Engineer: The target is a cytochrome c5 family protein from Oceanospirillales.

Target sequence: MIKKLSTGLLLVIACSANATDDYSKELYDIYCTACHAVAASGAPQAFTSEWDDRLDKGITTLVNNAINGIGNMPPMGTCAECSAEDLEDIIRYMAQEQ

Starting minibinder sequence: SVKKYIKPLIELMEFYLENPNPQRKEIIIVMTELILKKLDDDEKELKELLKEMKDFLKKSNDEKEIIIKIKEYIKKLEKILDEMN

Modelled complex:
Amino acid sequence: MIKKLSTGLLLVIACSANATDDYSKELYDIYCTACHAVAASGAPQAFTSEWDDRLDKGITTLVNNAINGIGNMPPMGTCAECSAEDLEDIIRYMAQEQ
Amino acid sequence: SVKKYIKPLIELMEFYLENPNPQRKEIIIVMTELILKKLDDDEKELKELLKEMKDFLKKSNDEKEIIIKIKEYIKKLEKILDEMN
């Protein structure tokens, strides 16, 4: 006698297609908004075309500038917990145009 | 919790001390204002300190006075941060 195999609970996992964006948004909100969401800072403003010319220099250059600090941007943007990959994800998050 | 914002604020204040300039002062003011918006009413000591610091930085143009006061504010913030542990 062959037992019926109950095939496959199809797990519909509601994956956030934006899981990286969620973490990047959290880090952005803590460490980046003081400068990148306030025009008086002189920093390139998040979600604007100001990132277009910067992205043309290459993402690795932008990440290295964030790691080392540049001008009045402190090293790591004060995010001691950030990895280089976290910084890349934040830069891509800020570079999204609205 | 506001605790995760205090250490970045101290780092911006130390960054000012490395090369004092008006833009680095403005960065501290903006970060302080952002923290003040997130504070609960039961964080009275921190709220009063941040309001005092913000008002001082907005009014003062004397770089030597600002350096002295920022060093004092860092010590007070470090003490508050330690008490949150």

Analyst: All structures and binding effects here come from computation rather than measurement.

Engineer: Binder L34, in helix 2, rests against target T33 and A34. After L34V, does the binder attach better?

Analyst: No, it is predicted to attach about as before, so the starting design remains the baseline. The variant cannot be placed reliably on the target, which leaves the shorter valine's contacts unknown.

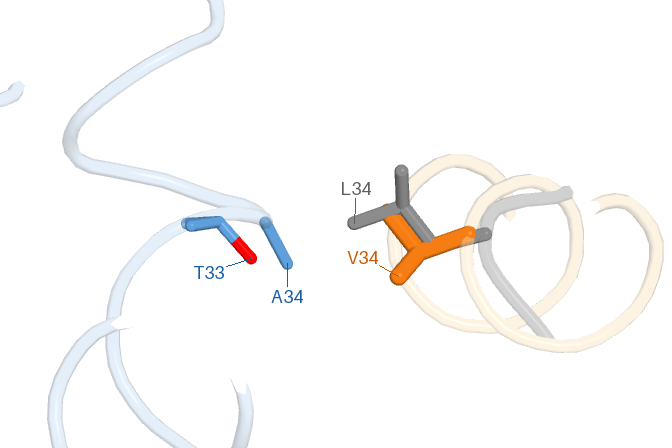
Binder L34V beside target T33 and A34, with the old side chain gray, the new one orange and target residues blue. Here and below, any dashes link polar atoms that lie close in one sampled model; some don't hold up in repeat predictions, and the text doesn't count them.

Engineer: In helix 1, binder P8 touches target Y31, and binder F15 lies against target N72, M73 and P74. Would you keep P8S/F15M or drop it?

Analyst: Predicted binding doesn't shift, so the baseline stays. Serine still touches target Y31 and adds a hydrogen bond to T78, while methionine holds target N72 and P74 but loses M73. Binder K4 gains a salt bridge to target E81, and binder N21 and Q23 each lose an interaction with target N72. The gains and losses may cancel.

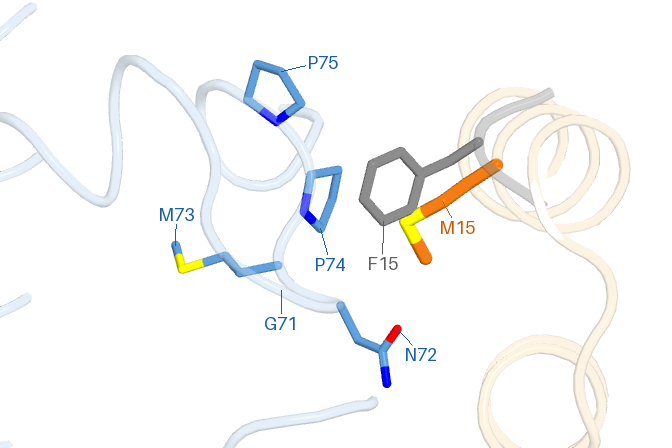
Binder F15M beside the target loop from G71 to P75.

Engineer: Does P8M alone, replacing that proline next to target Y31, leave affinity intact?

Analyst: Yes, computed affinity is intact but no higher, and the change is not adopted. Methionine reaches target I30 as well as Y31, and binder K4 and E26 pick up contacts, but binder Y5 loses target I30. The longer side chain seems to rearrange this patch without a net benefit.

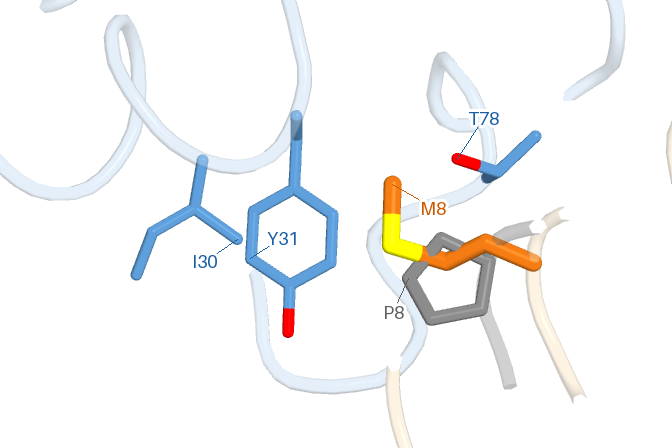
Binder P8M with target I30, Y31 and T78.

Engineer: Binder E26, in helix 2, only grazes target A40. Does binding rise after E26D?

Analyst: No, it stays flat in the prediction, and the baseline holds. Aspartate keeps the charge on a shorter side chain and makes no lasting target contact. There was probably little to lose here.

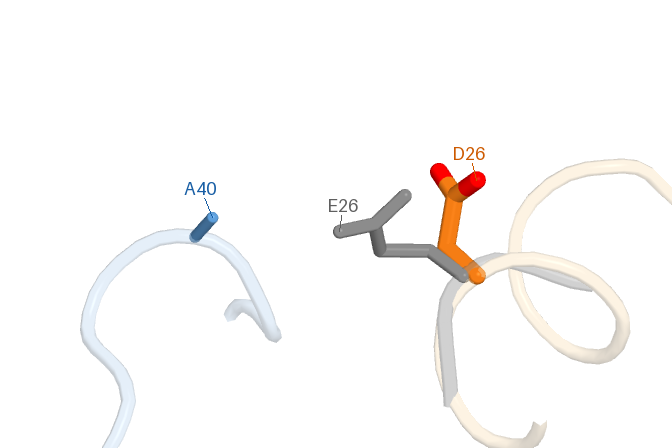
Binder E26D near target A40.

Engineer: Binder R24, early in helix 2, hydrogen-bonds to target N72 and the backbone of G71. Is binding gained or reduced with R24P?

Analyst: Predicted binding is reduced, so arginine stays. No dependable arrangement of the complex emerges, but proline cannot donate those hydrogen bonds and may also disturb the helix.

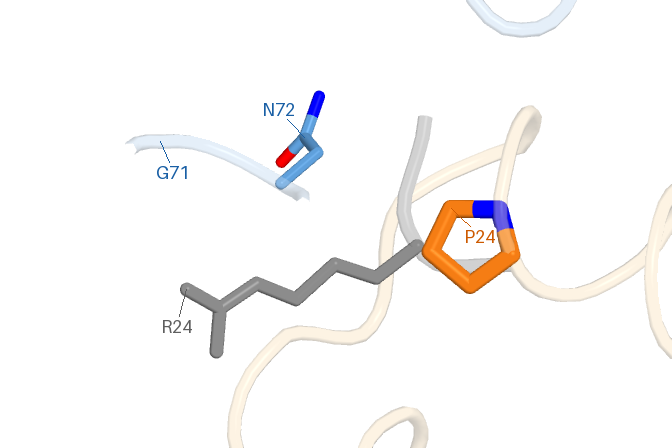
Binder R24P with target G71 and N72.

Engineer: Binder E11, in helix 1, sits against target T78. Does the binder attach better after E11R?

Analyst: Yes, it is predicted to attach better, and E11R enters the baseline. Arginine keeps the contact with target T78 and adds a hydrogen bond to its backbone. The likely advantage is that arginine can donate to a backbone carbonyl, which a charged glutamate cannot.

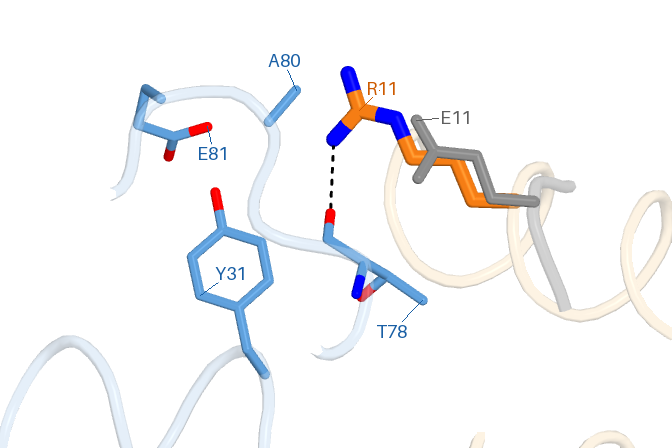
Binder E11R with target Y31, T78, A80 and E81.

Engineer: Next door, binder L12 also touches target T78. Would you keep the L12P variant?

Analyst: Drop it; predicted binding suffers badly. Its position on the target is uncertain. Proline lacks the backbone NH that a helix relies on, so it may distort the stretch carrying binder R11 and F15, besides removing leucine's contact.

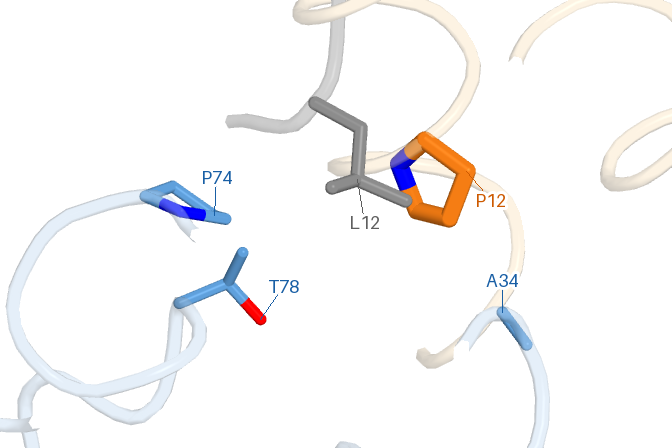
Binder L12P with target A34, P74 and T78.

Engineer: P8Y/R24E replaces the binder's proline beside target Y31 and its arginine bonded to target G71 and N72. Is affinity left intact?

Analyst: No, computed affinity drops sharply, and neither change is kept. There is no trustworthy placement to inspect. Glutamate cannot replace arginine as a hydrogen bond donor, and tyrosine may be too bulky, but their effects cannot be separated.

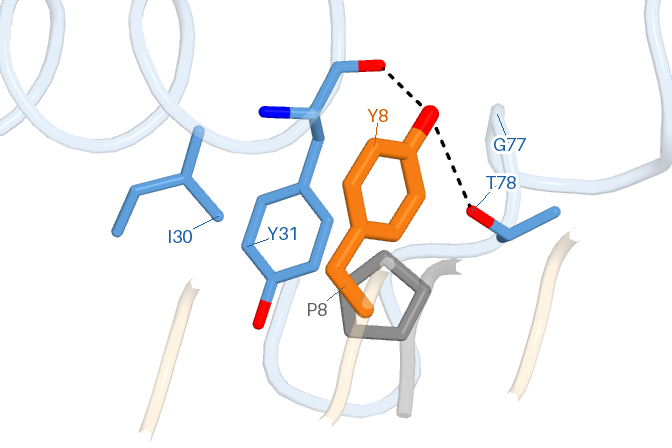
Binder P8Y with target I30, Y31, G77 and T78.

Engineer: Binder V30, in helix 2, nestles against target A34 and V38. Does binding rise after V30N?

Analyst: Yes, modelled binding rises, and V30N joins the baseline. Asparagine keeps both contacts and hydrogen-bonds to the backbone of target A34. Although those target side chains are nonpolar, the backbone offers a polar partner that a compact amide appears to suit.

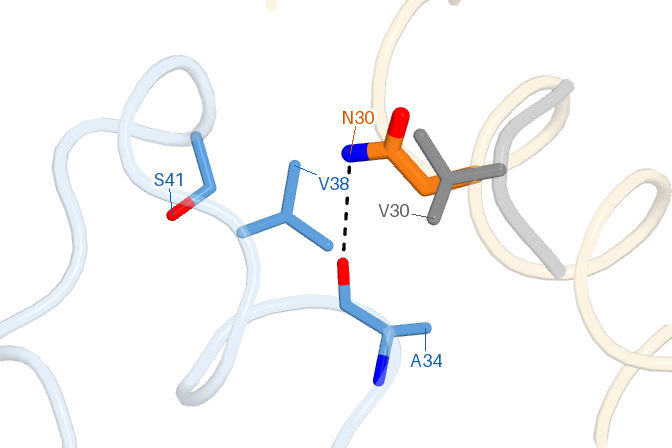
Binder V30N with target A34, V38 and S41.

Engineer: F15V/N30K changes that asparagine along with the binder's phenylalanine, which now spans target N72 through P75. Is binding gained or reduced?

Analyst: Greatly reduced, by the prediction, so the baseline stands. The new contacts are unresolved. Valine probably covers less of the target loop than the ring does, and lysine may fit poorly where the shorter amide bonds. Either or both could be responsible.

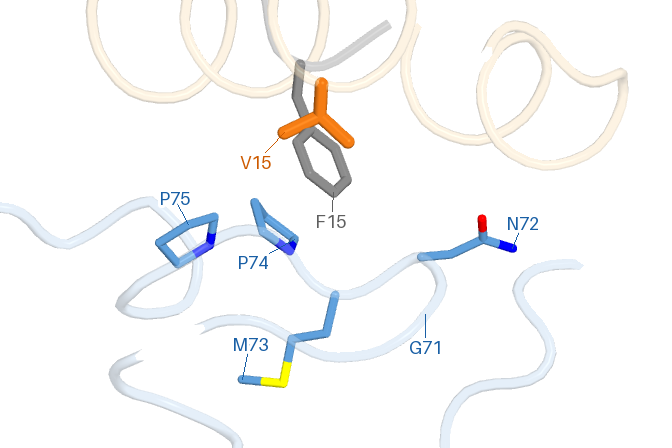
Binder F15V beside target G71 through P75.

Engineer: Binder M31, in helix 2, touches target A34. With F15M/M31I, which also replaces the ring on the target's N72 loop, does the binder attach better?

Analyst: No, it is expected to attach far less well, and both changes are discarded. No reliable complex shows why. F15M was tolerated alongside P8S, which casts suspicion on isoleucine, whose branch near the backbone may fit badly. That earlier variant had a different background, though, so M31I is not isolated.

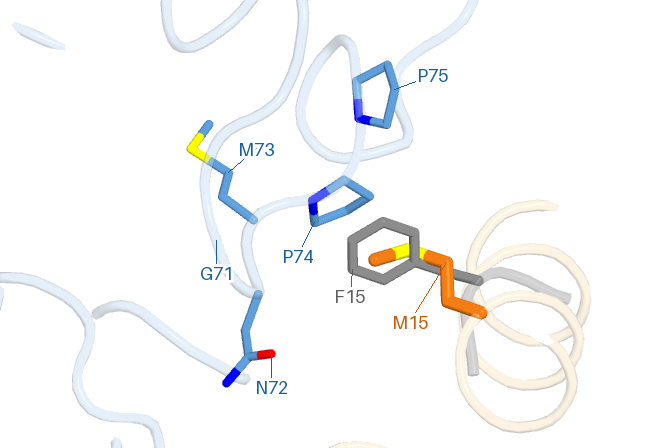
Binder F15M with target G71, N72, M73, P74 and P75.

Engineer: Binder K4, in helix 1, touches target I30. In helix 2, binder Q23 and R24 both hydrogen-bond to target N72, and to the backbones of target S41 and G71 respectively. Keep or drop K4M/Q23S/R24P?

Analyst: Drop it; computed binding suffers heavily. Methionine still touches target I30, but serine and proline only brush target N72, and the hydrogen bonds are gone. Binder F15 also loses target M73, and binder N30 loses target A34. Removing the bonds at the start of helix 2 plausibly loosens the wider interface.

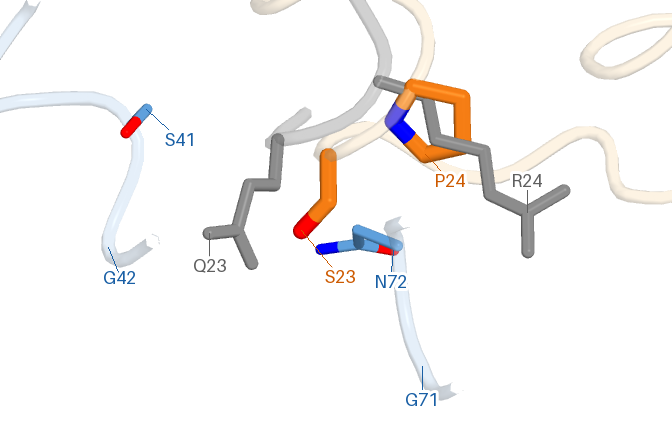
Binder Q23S/R24P with target S41, G42, G71 and N72.

Engineer: Binder L34 now only skims target D29, T33 and A34. Does R24T/L34S, which also replaces the arginine bonded to target G71 and N72, leave affinity intact?

Analyst: No, predicted affinity drops steeply, and the baseline is unchanged. The variant has no well-defined placement, but threonine is probably too short to reproduce arginine's bonds. That fits the other replacements of binder R24, although the serine may contribute.

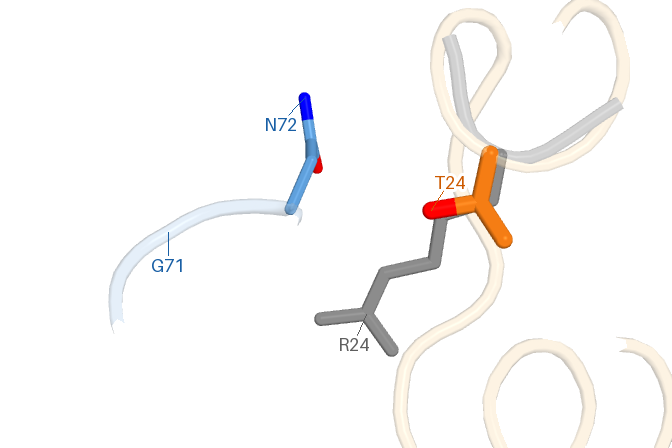
Binder R24T with target G71 and N72.

Engineer: Q23I/L34N replaces the same lightly engaged leucine, plus the binder's glutamine bonded to target S41 and N72. Does binding rise?

Analyst: Yes, it rises in the prediction, and both changes enter the baseline. Isoleucine gives up the hydrogen bonds but lies against target S41 and N72, while asparagine forms a hydrogen bond to target T33. Nonpolar contact may suffice at the first site while a polar partner improves the second, but neither change can take the credit alone.

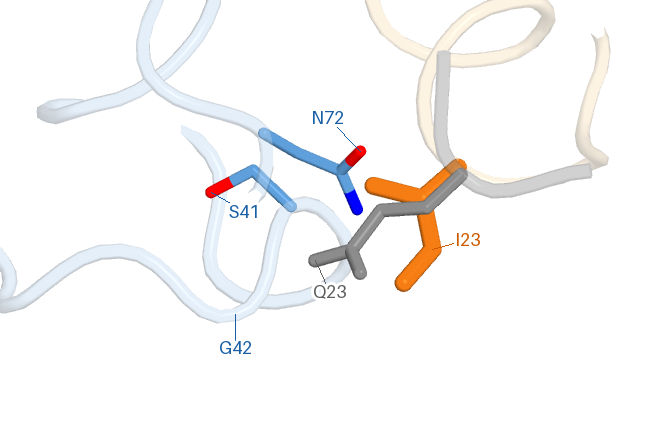
Binder Q23I with target S41, G42 and N72.

Engineer: F15Q/I23D swaps that isoleucine and the binder's ring against target N72, M73 and P74. Is binding gained or reduced?

Analyst: Modelled binding is much reduced, so neither change is retained. The contacts cannot be read with confidence. Glutamine lacks the ring's broad nonpolar face, and aspartate may put a charge where shedding water is costly.

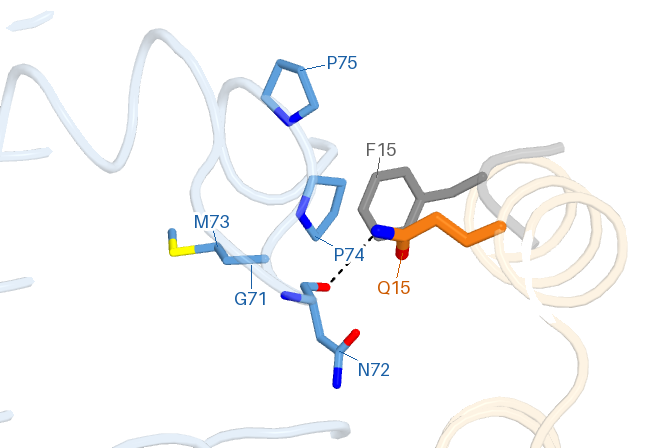
Binder F15Q beside target G71 through P75.

Engineer: Binder Y5, in helix 1, leans on target I30, while binder N30 bonds to target A34 and touches V38. Does the binder attach better after Y5M/N30L?

Analyst: No, it is predicted to attach less well, and the baseline stays. Methionine hardly reaches target I30. Leucine touches target V38 and S41 but loses A34 and its backbone bond. Binder L12 gains contact with target P74, apparently too little to compensate.

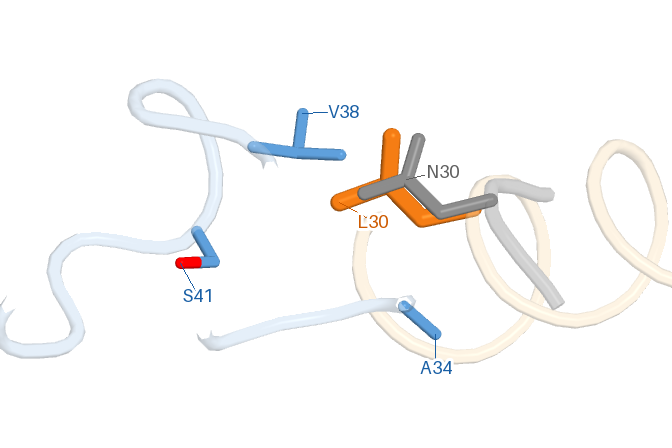
Binder N30L with target A34, V38 and S41.

Engineer: Binder P8 contacts target Y31, whereas binder K38, in helix 2, has no stable target contact. Would you keep P8A/K38L?

Analyst: Keep it; predicted binding improves, making this the baseline. Alanine still touches target Y31, leucine makes no lasting target contact, and binder K4 gains a salt bridge to target E81. That bridge also appeared in variants that did no better, so the contacts don't fully explain the gain. Alanine may steady helix 1, though K38L could matter too.

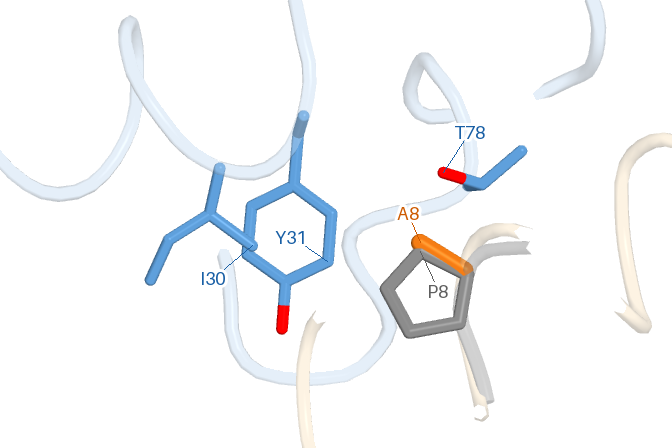
Binder P8A with target I30, Y31 and T78.

Engineer: Binder M31 rests on target A34. Binder E43, in a loop, and L81, in helix 4, have no persistent target contacts. Does M31Q/E43D/L81A leave affinity intact?

Analyst: Computed affinity actually increases, and all three changes are carried forward. Glutamine trades the contact with target A34 for a hydrogen bond to the backbone of target I30. The other two positions stay out of the interface. The new bond is a plausible cause, but indirect effects from them cannot be excluded.

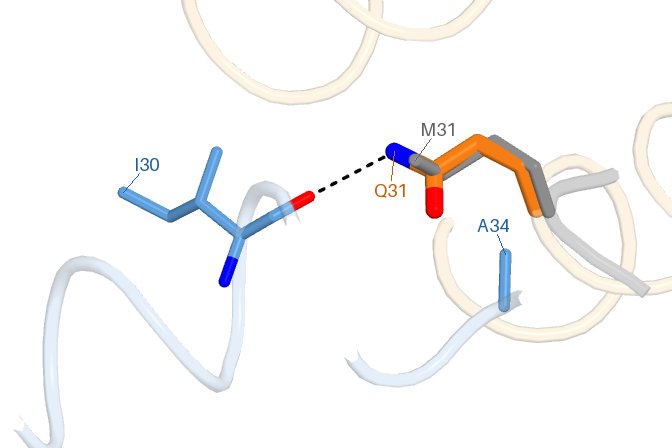
Binder M31Q with target I30 and A34.

Engineer: Which design comes out best overall?

Analyst: That last variant, which carries P8A/E11R/Q23I/V30N/M31Q/L34N/K38L/E43D/L81A. It is predicted to bind far better than the starting design, and its interface is modelled with confidence.

Final sequence: SVKKYIKALIRLMEFYLENPNPIRKEIIINQTENILKLLDDDDKELKELLKEMKDFLKKSNDEKEIIIKIKEYIKKLEKIADEMN

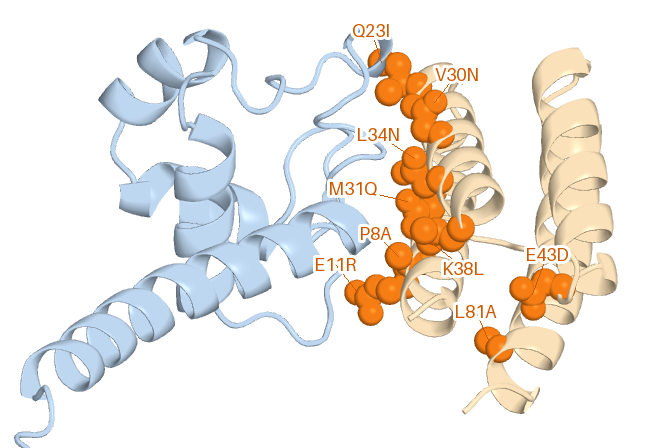
The whole final complex, with the target pale blue, the binder pale orange and side chains that differ from the start as orange spheres.

Engineer: What does this target want from a binder?

Analyst: The predictions favor side chains that hydrogen-bond to the target's backbone. Binder R11 reaches that of target T78, and binder R24 reaches that of target G71 while also bonding to N72. Along helix 2, they favor neutral amides at three originally nonpolar positions: binder N30 and Q31 bond to the backbones of target A34 and I30, and binder N34 bonds to target T33.

Around those bonds, the favored design lays the ring of binder F15 across target N72, M73 and P74, with nonpolar binder L12, I23 and I27 against target T78, N72 and C35 respectively. Binder K4, Y5 and a small A8 cover the target's I30 and Y31 patch, with the lysine also pairing with target E81.

The predictions argue most directly against proline at binder positions 12 and 24. With less certainty, because the changes came in combinations, they also disfavor glutamate or threonine at binder position 24, valine or glutamine at 15, serine or aspartate at 23, lysine or leucine at 30, and isoleucine at 31.